# Side-chain changes at the interface of an antibody Fv with a glutaredoxin family protein

The surface covered by the antibody Fv centred on the C-terminal helix of its target, a glutaredoxin family protein from Planctomycetia. It extended over the preceding strand and loop and onto the end of a neighbouring helix.

Target sequence: MNVVIYTRNGCHLCEDAEALVRAHGLTPRMVDVDADAALCEQFNTCVPVVEIDGKIRFRGRVEPVLLRRLLQASGR

Starting Fv: VH: QVQLVQSGAEVKKPGSSVKVSCKASGGTGNIDISSWVRQAPGQGLEYLGYILPQLDIENYNEKFKGRVTITADKSTSTAYMELSSLRSEDTAVYYCAREFYNTVNPKAYVSVWGQGTMVTVSS VL: DVVMTQSPLSLPVTLGQPASISCRSSQSLLFGDGSNYLNWFQQRPGQSPRRLIYKASNRASGVPDRFSGSGSGTDFTLKISRVEAEDVGVYYCMQPLHLPWTFGQGTKLEIK

This is the structural model for those sequences.
Amino acid sequence: MNVVIYTRNGCHLCEDAEALVRAHGLTPRMVDVDADAALCEQFNTCVPVVEIDGKIRFRGRVEPVLLRRLLQASGR
Amino acid sequence: QVQLVQSGAEVKKPGSSVKVSCKASGGTGNIDISSWVRQAPGQGLEYLGYILPQLDIENYNEKFKGRVTITADKSTSTAYMELSSLRSEDTAVYYCAREFYNTVNPKAYVSVWGQGTMVTVSS
Amino acid sequence: DVVMTQSPLSLPVTLGQPASISCRSSQSLLFGDGSNYLNWFQQRPGQSPRRLIYKASNRASGVPDRFSGSGSGTDFTLKISRVEAEDVGVYYCMQPLHLPWTFGQGTKLEIK
Repeated sequence: MNVVIYTRNGCHLCEDAEALVRAHGLTPRMVDVDADAALCEQFNTCVPVVEIDGKIRFRGRVEPVLLRRLLQASGR
Repeated sequence: QVQLVQSGAEVKKPGSSVKVSCKASGGTGNIDISSWVRQAPGQGLEYLGYILPQLDIENYNEKFKGRVTITADKSTSTAYMELSSLRSEDTAVYYCAREFYNTVNPKAYVSVWGQGTMVTVSS
Repeated sequence: DVVMTQSPLSLPVTLGQPASISCRSSQSLLFGDGSNYLNWFQQRPGQSPRRLIYKASNRASGVPDRFSGSGSGTDFTLKISRVEAEDVGVYYCMQPLHLPWTFGQGTKLEIK
């Protein structure tokens, strides 16, 4: 399972999303949107963005229950 | 404030199917989870399944062996539960229980139950 | 399936006195985020259930502060500090962590 979290410096919700993904035993790839002008335009006002296996699953706060339900549906 | 209104009571013969609707009125979030729970007369609560359309996931209690189908219509804010191959032991009140999450404003979370729909299965 | 066991199943209480309901799960409800995923529901006579407590100890919106939840892992308690007439009904614990989601058998609270 491939998890990408689009983030920026000082984003507490992004830190929360990372911690929650790691609590499920997954290692997310953290991508700083401010390091790439195209990413900054794409996600400028809505971080974190959590992408799982190439599909965006969450924008903004990641609810623990919803992440759990999504991972259960994928067999974890 | 969000209210759920379920379709009316039904009397069914064994072997037939029933489809219960659950319409939400009032504010909604961007994530809408519809769960279904039943209660046989004088008995406790039993989970049937749920659907979360925004994440393309659903789950059914294996006890019902594929007899339950849960669907949603976003345009009308209505969830449906269909139970097929009805038996007398399926006589129960069927509840929808829905949760509305807002990933931008977490304080807008709502959890609410419908009024219940009595389904009676008799010969 | 996770078995949820409530005690007592019948709870007669004098008005104004405290009440306590126990719920035990056959598997831990403690999740990796540090939360215990245990809900309490109240079902008044003739009504649909309503949520009282979520994540073991958090009161749902509109629930009076005389209701409190506690516990961790497999052992949980719902307390009512001073029972009022409107508290009559059946109380269920429920776990939303493991599929299928399961409920306790219910505890019928009555005024004696």

All complex structures were predicted, and effects on binding were computed from those models rather than measured. Residues were numbered sequentially along each chain, without an antibody numbering scheme. Each variant was built on and compared with the reference, the best design up to that point, and its changes were carried forward only where stated.

## Contacts along the strand and C-terminal helix

Changing heavy-chain Leu55 to Asn gave a variant that ranked far worse. In CDR-H2, the leucine had rested against target Phe58 and Leu70 while its backbone hydrogen-bonded to target Arg57. The variant could not be placed reliably, but a polar amide was probably a poor match for these hydrophobic neighbours.

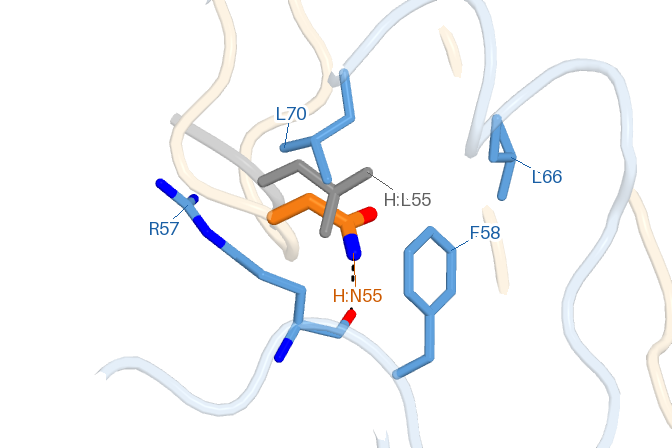
Heavy-chain Leu55 to Asn is shown with target Arg57, Phe58, Leu66 and Leu70, with the old side chain gray, the new one orange and target residues blue. In every panel, a dashed line is a polar contact in that particular model; the description keeps to bonds found in a majority of the models.

Heavy-chain Tyr101 to Phe was expected to reduce affinity. This CDR-H3 tyrosine had lain against target Glu63 and Leu66. Only its hydroxyl was removed, which suggested a role for that group near the glutamate, although no hydrogen bond had been identified and the variant's binding mode was uncertain.

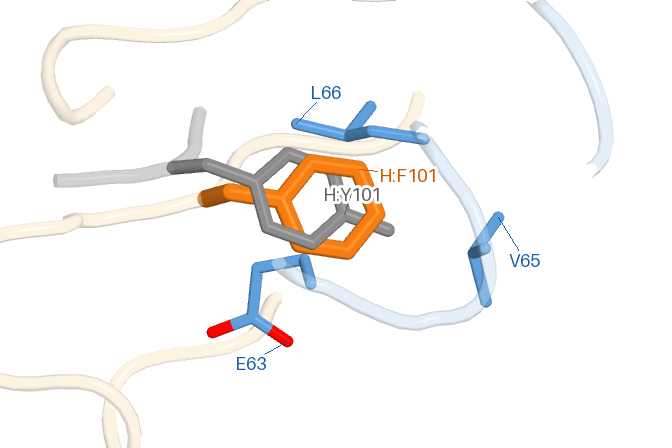
Heavy-chain Tyr101 to Phe is shown beside target Glu63, Val65 and Leu66.

The variant with light-chain Tyr37 to Lys ranked worse. The tyrosine, in CDR-L1, had only grazed target Pro64 and Val65, and the lysine variant yielded no dependable model of the complex. Such marginal contacts did not explain the result.

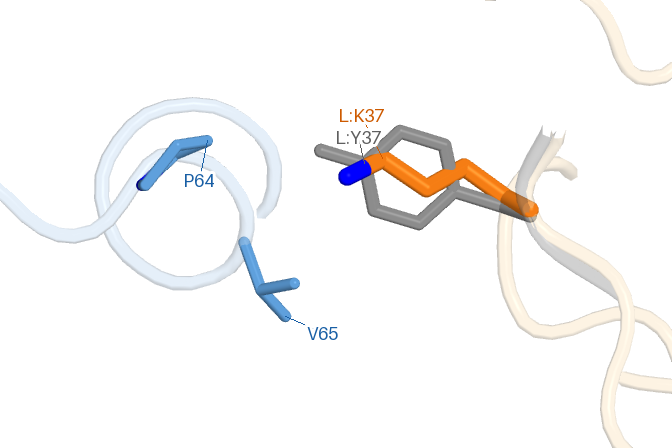
Light-chain Tyr37 to Lys is shown near target Pro64 and Val65, with the variant superposed on the reference pose.

A reduction in affinity was predicted for heavy-chain Ile57 to Pro. The CDR-H2 isoleucine had covered target Arg69, Leu70 and Ala73 on the helix. Proline has less reach and restricts the backbone, so it may have disturbed both packing and loop shape, though the new geometry remained unresolved.

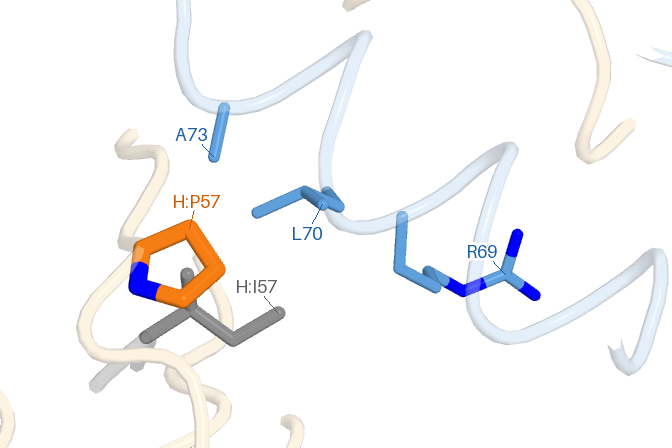
Heavy-chain Ile57 to Pro is shown with target Arg69, Leu70 and Ala73.

## CDR-L3 and the helix

Light-chain Trp101 to Ile ranked better, and this variant became the reference. The tryptophan had pressed against target Arg69, which the smaller isoleucine scarcely reached, and heavy-chain Leu55 also lost its contact with target Leu70. These losses did not account for the improvement. One possibility was that removing the bulky ring let the surrounding loops settle more comfortably.

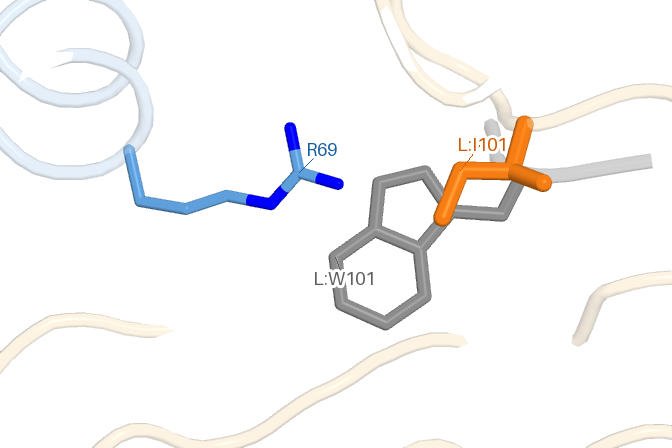
Light-chain Trp101 to Ile is shown next to target Arg69.

Together, light-chain Leu97 to Val and Leu99 to Val left the ranking about the same and were not retained. Position 97 kept its backbone hydrogen bond to target Gln72, and position 99 still lay against that glutamine. Light-chain residues 97 and 37 both lost their packing against target Arg68. Meanwhile, heavy-chain Leu55 gained packing against target Arg57, and heavy-chain Thr103 formed hydrogen bonds to the backbone of target Arg59 and Arg61, so gains and losses may have cancelled.

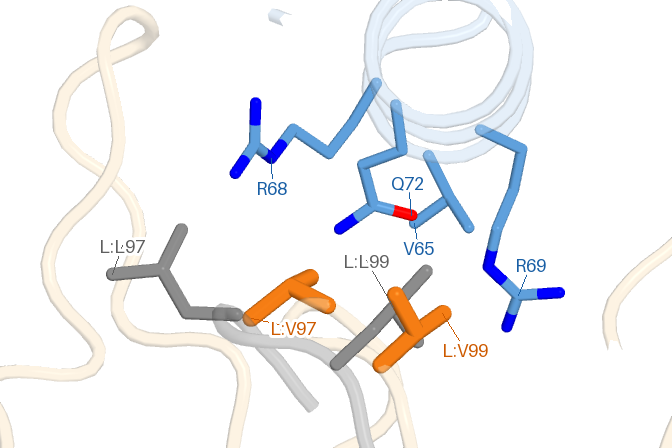
Light-chain Leu97 to Val and Leu99 to Val are shown with target Val65, Arg68, Arg69 and Gln72.

## CDR-H3 and CDR-L1 on the flanks of the site

Heavy-chain Val104 to Phe, combined with light-chain Phe31 to Asp, was expected to enhance affinity, and both changes entered the reference. The valine had made no consistent contact, whereas the new ring reached target Arg59 and Gly60. Light-chain position 31 exchanged packing against target His24 for a salt bridge with target Arg68. Added surface contact and charge pairing were both plausible contributors, but neither change was tested alone. Heavy-chain Leu55 and Thr103 also gained the same contacts as in the preceding variant.

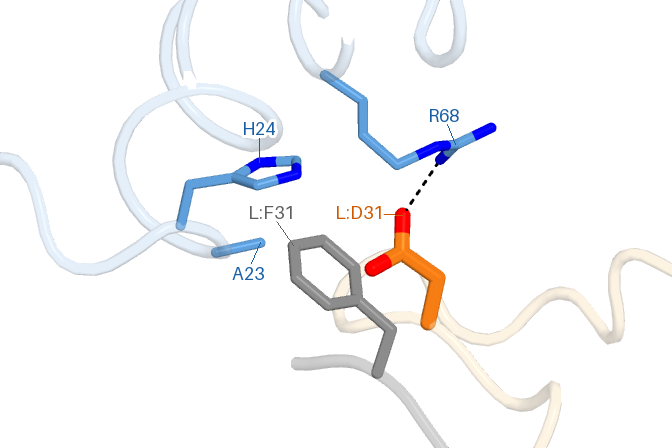
Light-chain Phe31 to Asp is shown with target Ala23, His24 and Arg68.

With light-chain Asp33 to Phe, the design ranked worse. The aspartate had skimmed target Leu20, Ala23 and Pro64, while the ring settled against target Ala19, Leu20 and Ala23. The heavy chain gained contacts too, including a salt bridge from its Asp56 to target Lys55. However, heavy-chain Ile31 and Tyr101 lost their packing against target Leu66, as did heavy-chain Ile57 against target Ala73. The new peripheral contacts may therefore have come at the expense of the central helix.

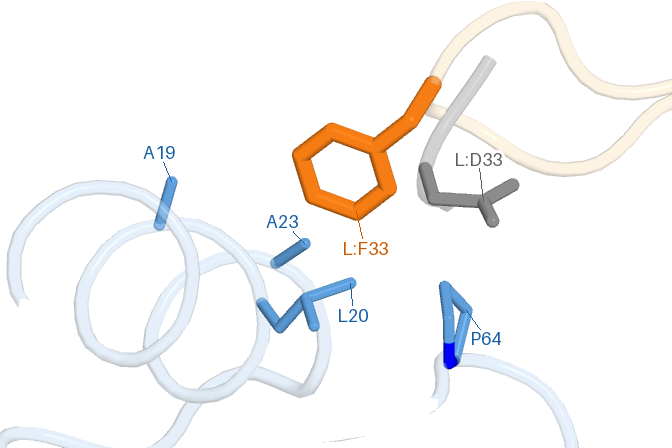
Light-chain Asp33 to Phe is shown among target Ala19, Leu20, Ala23 and Pro64.

## The helix face and adjoining strand

Pairing heavy-chain Ile33 to Gly with heavy-chain Leu55 to Ile was predicted to reduce affinity sharply. Ile33, in CDR-H1, had contacted target Leu66, and Leu55 had engaged target Arg57 and Phe58. No trustworthy arrangement emerged for the variant. Glycine removed a hydrophobic side chain and isoleucine reshaped another, and this variant could not separate their effects.

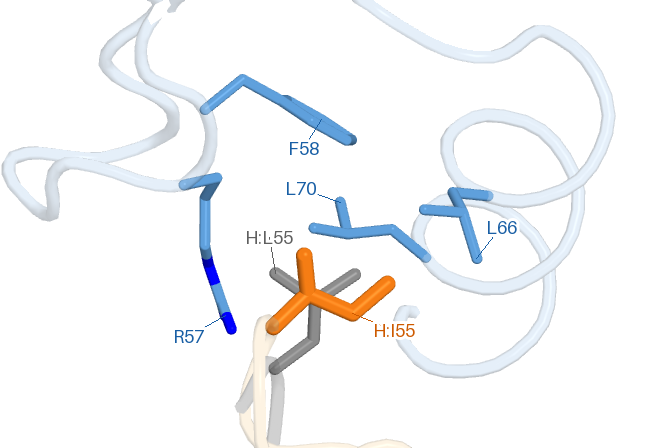
Heavy-chain Leu55 to Ile, from the paired variant, is shown with target Arg57, Phe58, Leu66 and Leu70.

Heavy-chain Tyr101 to Met ranked worse. In this reference the tyrosine spanned target Glu63, Val65 and Leu66, and methionine retained Glu63 and Leu66 but not Val65. A flexible chain probably filled the site less well than the flat, hydroxyl-bearing ring.

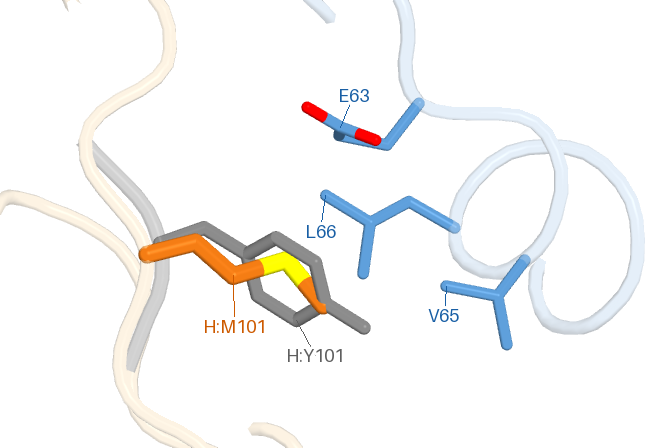
Heavy-chain Tyr101 to Met is shown with target Glu63, Val65 and Leu66.

For heavy-chain Tyr101 to Pro, a large reduction in affinity was expected. Of the same target residues, only Glu63 stayed in contact. Losing both hydrophobic partners, perhaps with added strain in CDR-H3, could explain why the penalty exceeded that of methionine.

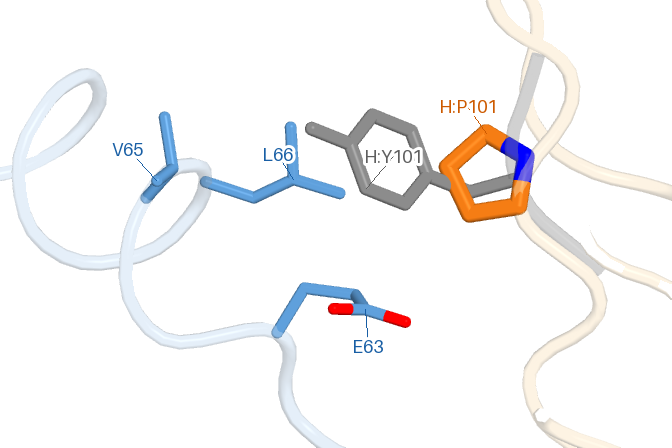
Heavy-chain Tyr101 to Pro is shown against target Glu63, Val65 and Leu66.

The change of heavy-chain Tyr50 to Ser ranked worse. The CDR-H2 ring had lain against target Arg69, but serine made no lasting contact. Heavy-chain Leu52 and light-chain Leu99 now met that arginine, and heavy-chain Phe104 reached target Cys46, while heavy-chain Leu55 lost its packing against target Arg57. The new contacts apparently could not replace an aromatic ring, which suits the flat, positively charged end of arginine.

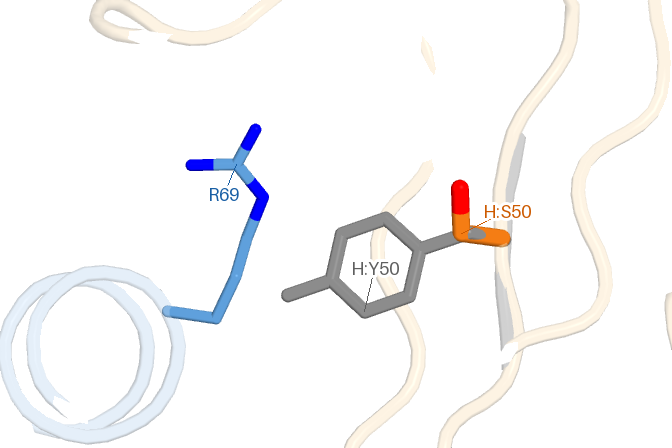
Heavy-chain Tyr50 to Ser is shown beside target Arg69.

Light-chain Leu99 to Glu ranked far worse. The leucine had sat against target Gln72, whereas glutamate made only glancing contact with target Arg69 and Gln72 and formed no salt bridge. Since valine had been tolerated here in a paired variant, the likely cost was the exchange of nonpolar packing for an unpaired charge.

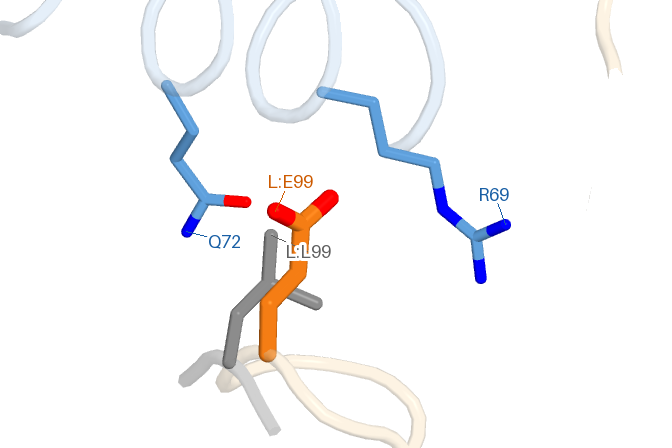
Light-chain Leu99 to Glu is shown with target Arg69 and Gln72.

## The target loop and neighbouring helix

Heavy-chain Thr103 to Leu was expected to reduce affinity. The CDR-H3 threonine had contacted target Gly60 and hydrogen-bonded through its side chain to the backbone of target Arg59. Leucine preserved the main-chain hydrogen bond with target Arg61 and lay along target Arg59, Gly60 and Arg61. Its broader contact seemed not to compensate for the missing hydroxyl.

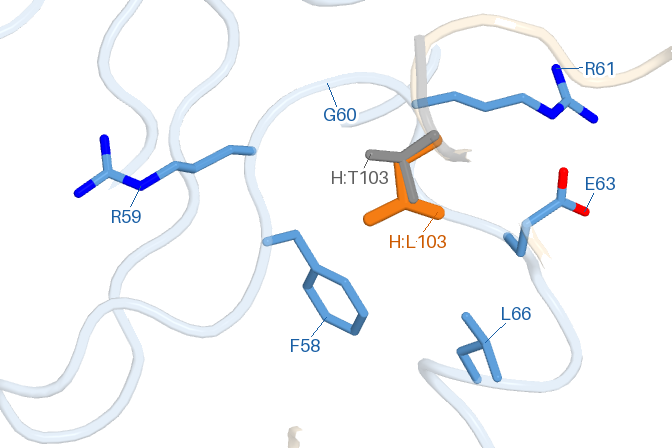
Heavy-chain Thr103 to Leu is shown with target Phe58, Arg59, Gly60, Arg61, Glu63 and Leu66.

Light-chain Gly32 to Val was expected to enhance affinity and was carried into the reference. Glycine had only brushed target Ala23, whereas valine fitted against both Ala23 and His24 of the target. Heavy-chain Phe104 also gained contact with target Cys46. A compact hydrophobic side chain probably filled vacant space, and, unlike phenylalanine at the adjacent light-chain position 33, it displaced no contacts on the central helix.

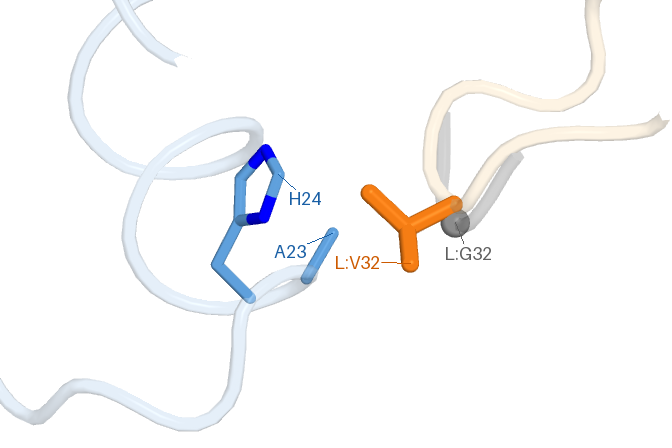
Light-chain Gly32 to Val is shown next to target Ala23 and His24.

## The start of the C-terminal helix and the strand edge

The combination of heavy-chain Tyr101 to Arg and light-chain Tyr37 to Lys ranked far worse. The arginine touched target Glu63 without forming a salt bridge and lost contact with target Leu66. Light-chain Tyr37 had by now been both packing against and hydrogen-bonding to target Arg68, whereas lysine met target Val65 instead. Light-chain Asp33 gained contact with target Pro64. Both changes removed aromatic contacts and added positive charge near an arginine-rich surface, so both may have contributed.

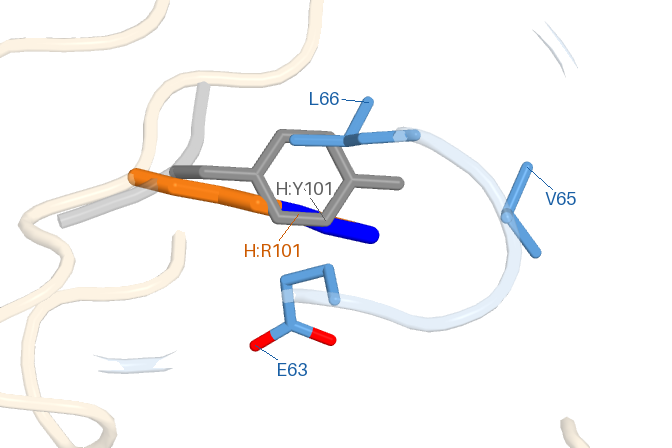
Heavy-chain Tyr101 to Arg is shown with target Glu63, Val65 and Leu66.

On its own, heavy-chain Leu55 to Ile ranked worse. The backbone hydrogen bond to target Arg57 and the contact with target Phe58 survived, but packing against Arg57 was lost, while light-chain Asp33 gained contact with target Pro64. Taken with the asparagine variant, this suggested that the site needed leucine's shape as well as its hydrophobicity. The larger penalty of the earlier pair hinted at an additional cost from heavy-chain Ile33 to Gly, although the references differed.

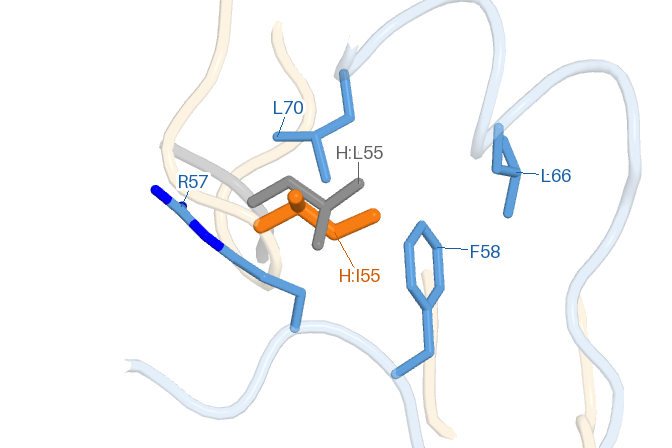
Heavy-chain Leu55 to Ile is shown beside target Arg57, Phe58, Leu66 and Leu70.

## The complete interface

The best design overall carried heavy-chain Val104 to Phe together with light-chain Phe31 to Asp, Gly32 to Val and Trp101 to Ile. It ranked far better than the starting Fv, and its interface was predicted with confidence.

Final Fv: VH: QVQLVQSGAEVKKPGSSVKVSCKASGGTGNIDISSWVRQAPGQGLEYLGYILPQLDIENYNEKFKGRVTITADKSTSTAYMELSSLRSEDTAVYYCAREFYNTFNPKAYVSVWGQGTMVTVSS VL: DVVMTQSPLSLPVTLGQPASISCRSSQSLLDVDGSNYLNWFQQRPGQSPRRLIYKASNRASGVPDRFSGSGSGTDFTLKISRVEAEDVGVYYCMQPLHLPITFGQGTKLEIK

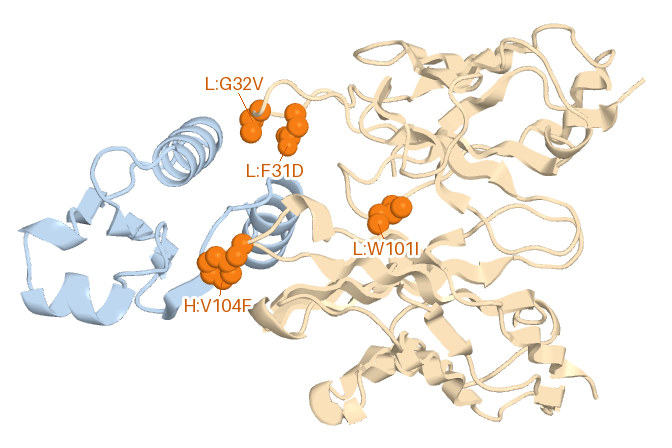
The whole final complex is shown with the target pale blue, the binder pale orange and the side chains that differ from the start as orange spheres.

The predictions favoured hydrophobic and aromatic cover of the target's C-terminal helix. Heavy-chain Ile31, Ile33 and Tyr101 met target Leu66, heavy-chain Tyr50 and Ile57 met target Arg69, and a nonpolar residue at light-chain position 99 met target Gln72. Target Arg68 was partnered by light-chain Asp31 and Tyr37. Along the strand and loop, the models preferred leucine at heavy-chain position 55 and a hydrogen-bonding threonine at 103. Heavy-chain Phe104 extended this patch, though it was assessed only together with light-chain Asp31. Valine suited light-chain position 32, and isoleucine was preferred to tryptophan at light-chain position 101.

The predictions disfavoured replacing the interface tyrosines, placing proline at helix contacts, and trading packing for polar groups or unpaired charges. They also argued against adding bulk where it cost a hydrogen bond to the target loop or contacts with the central helix.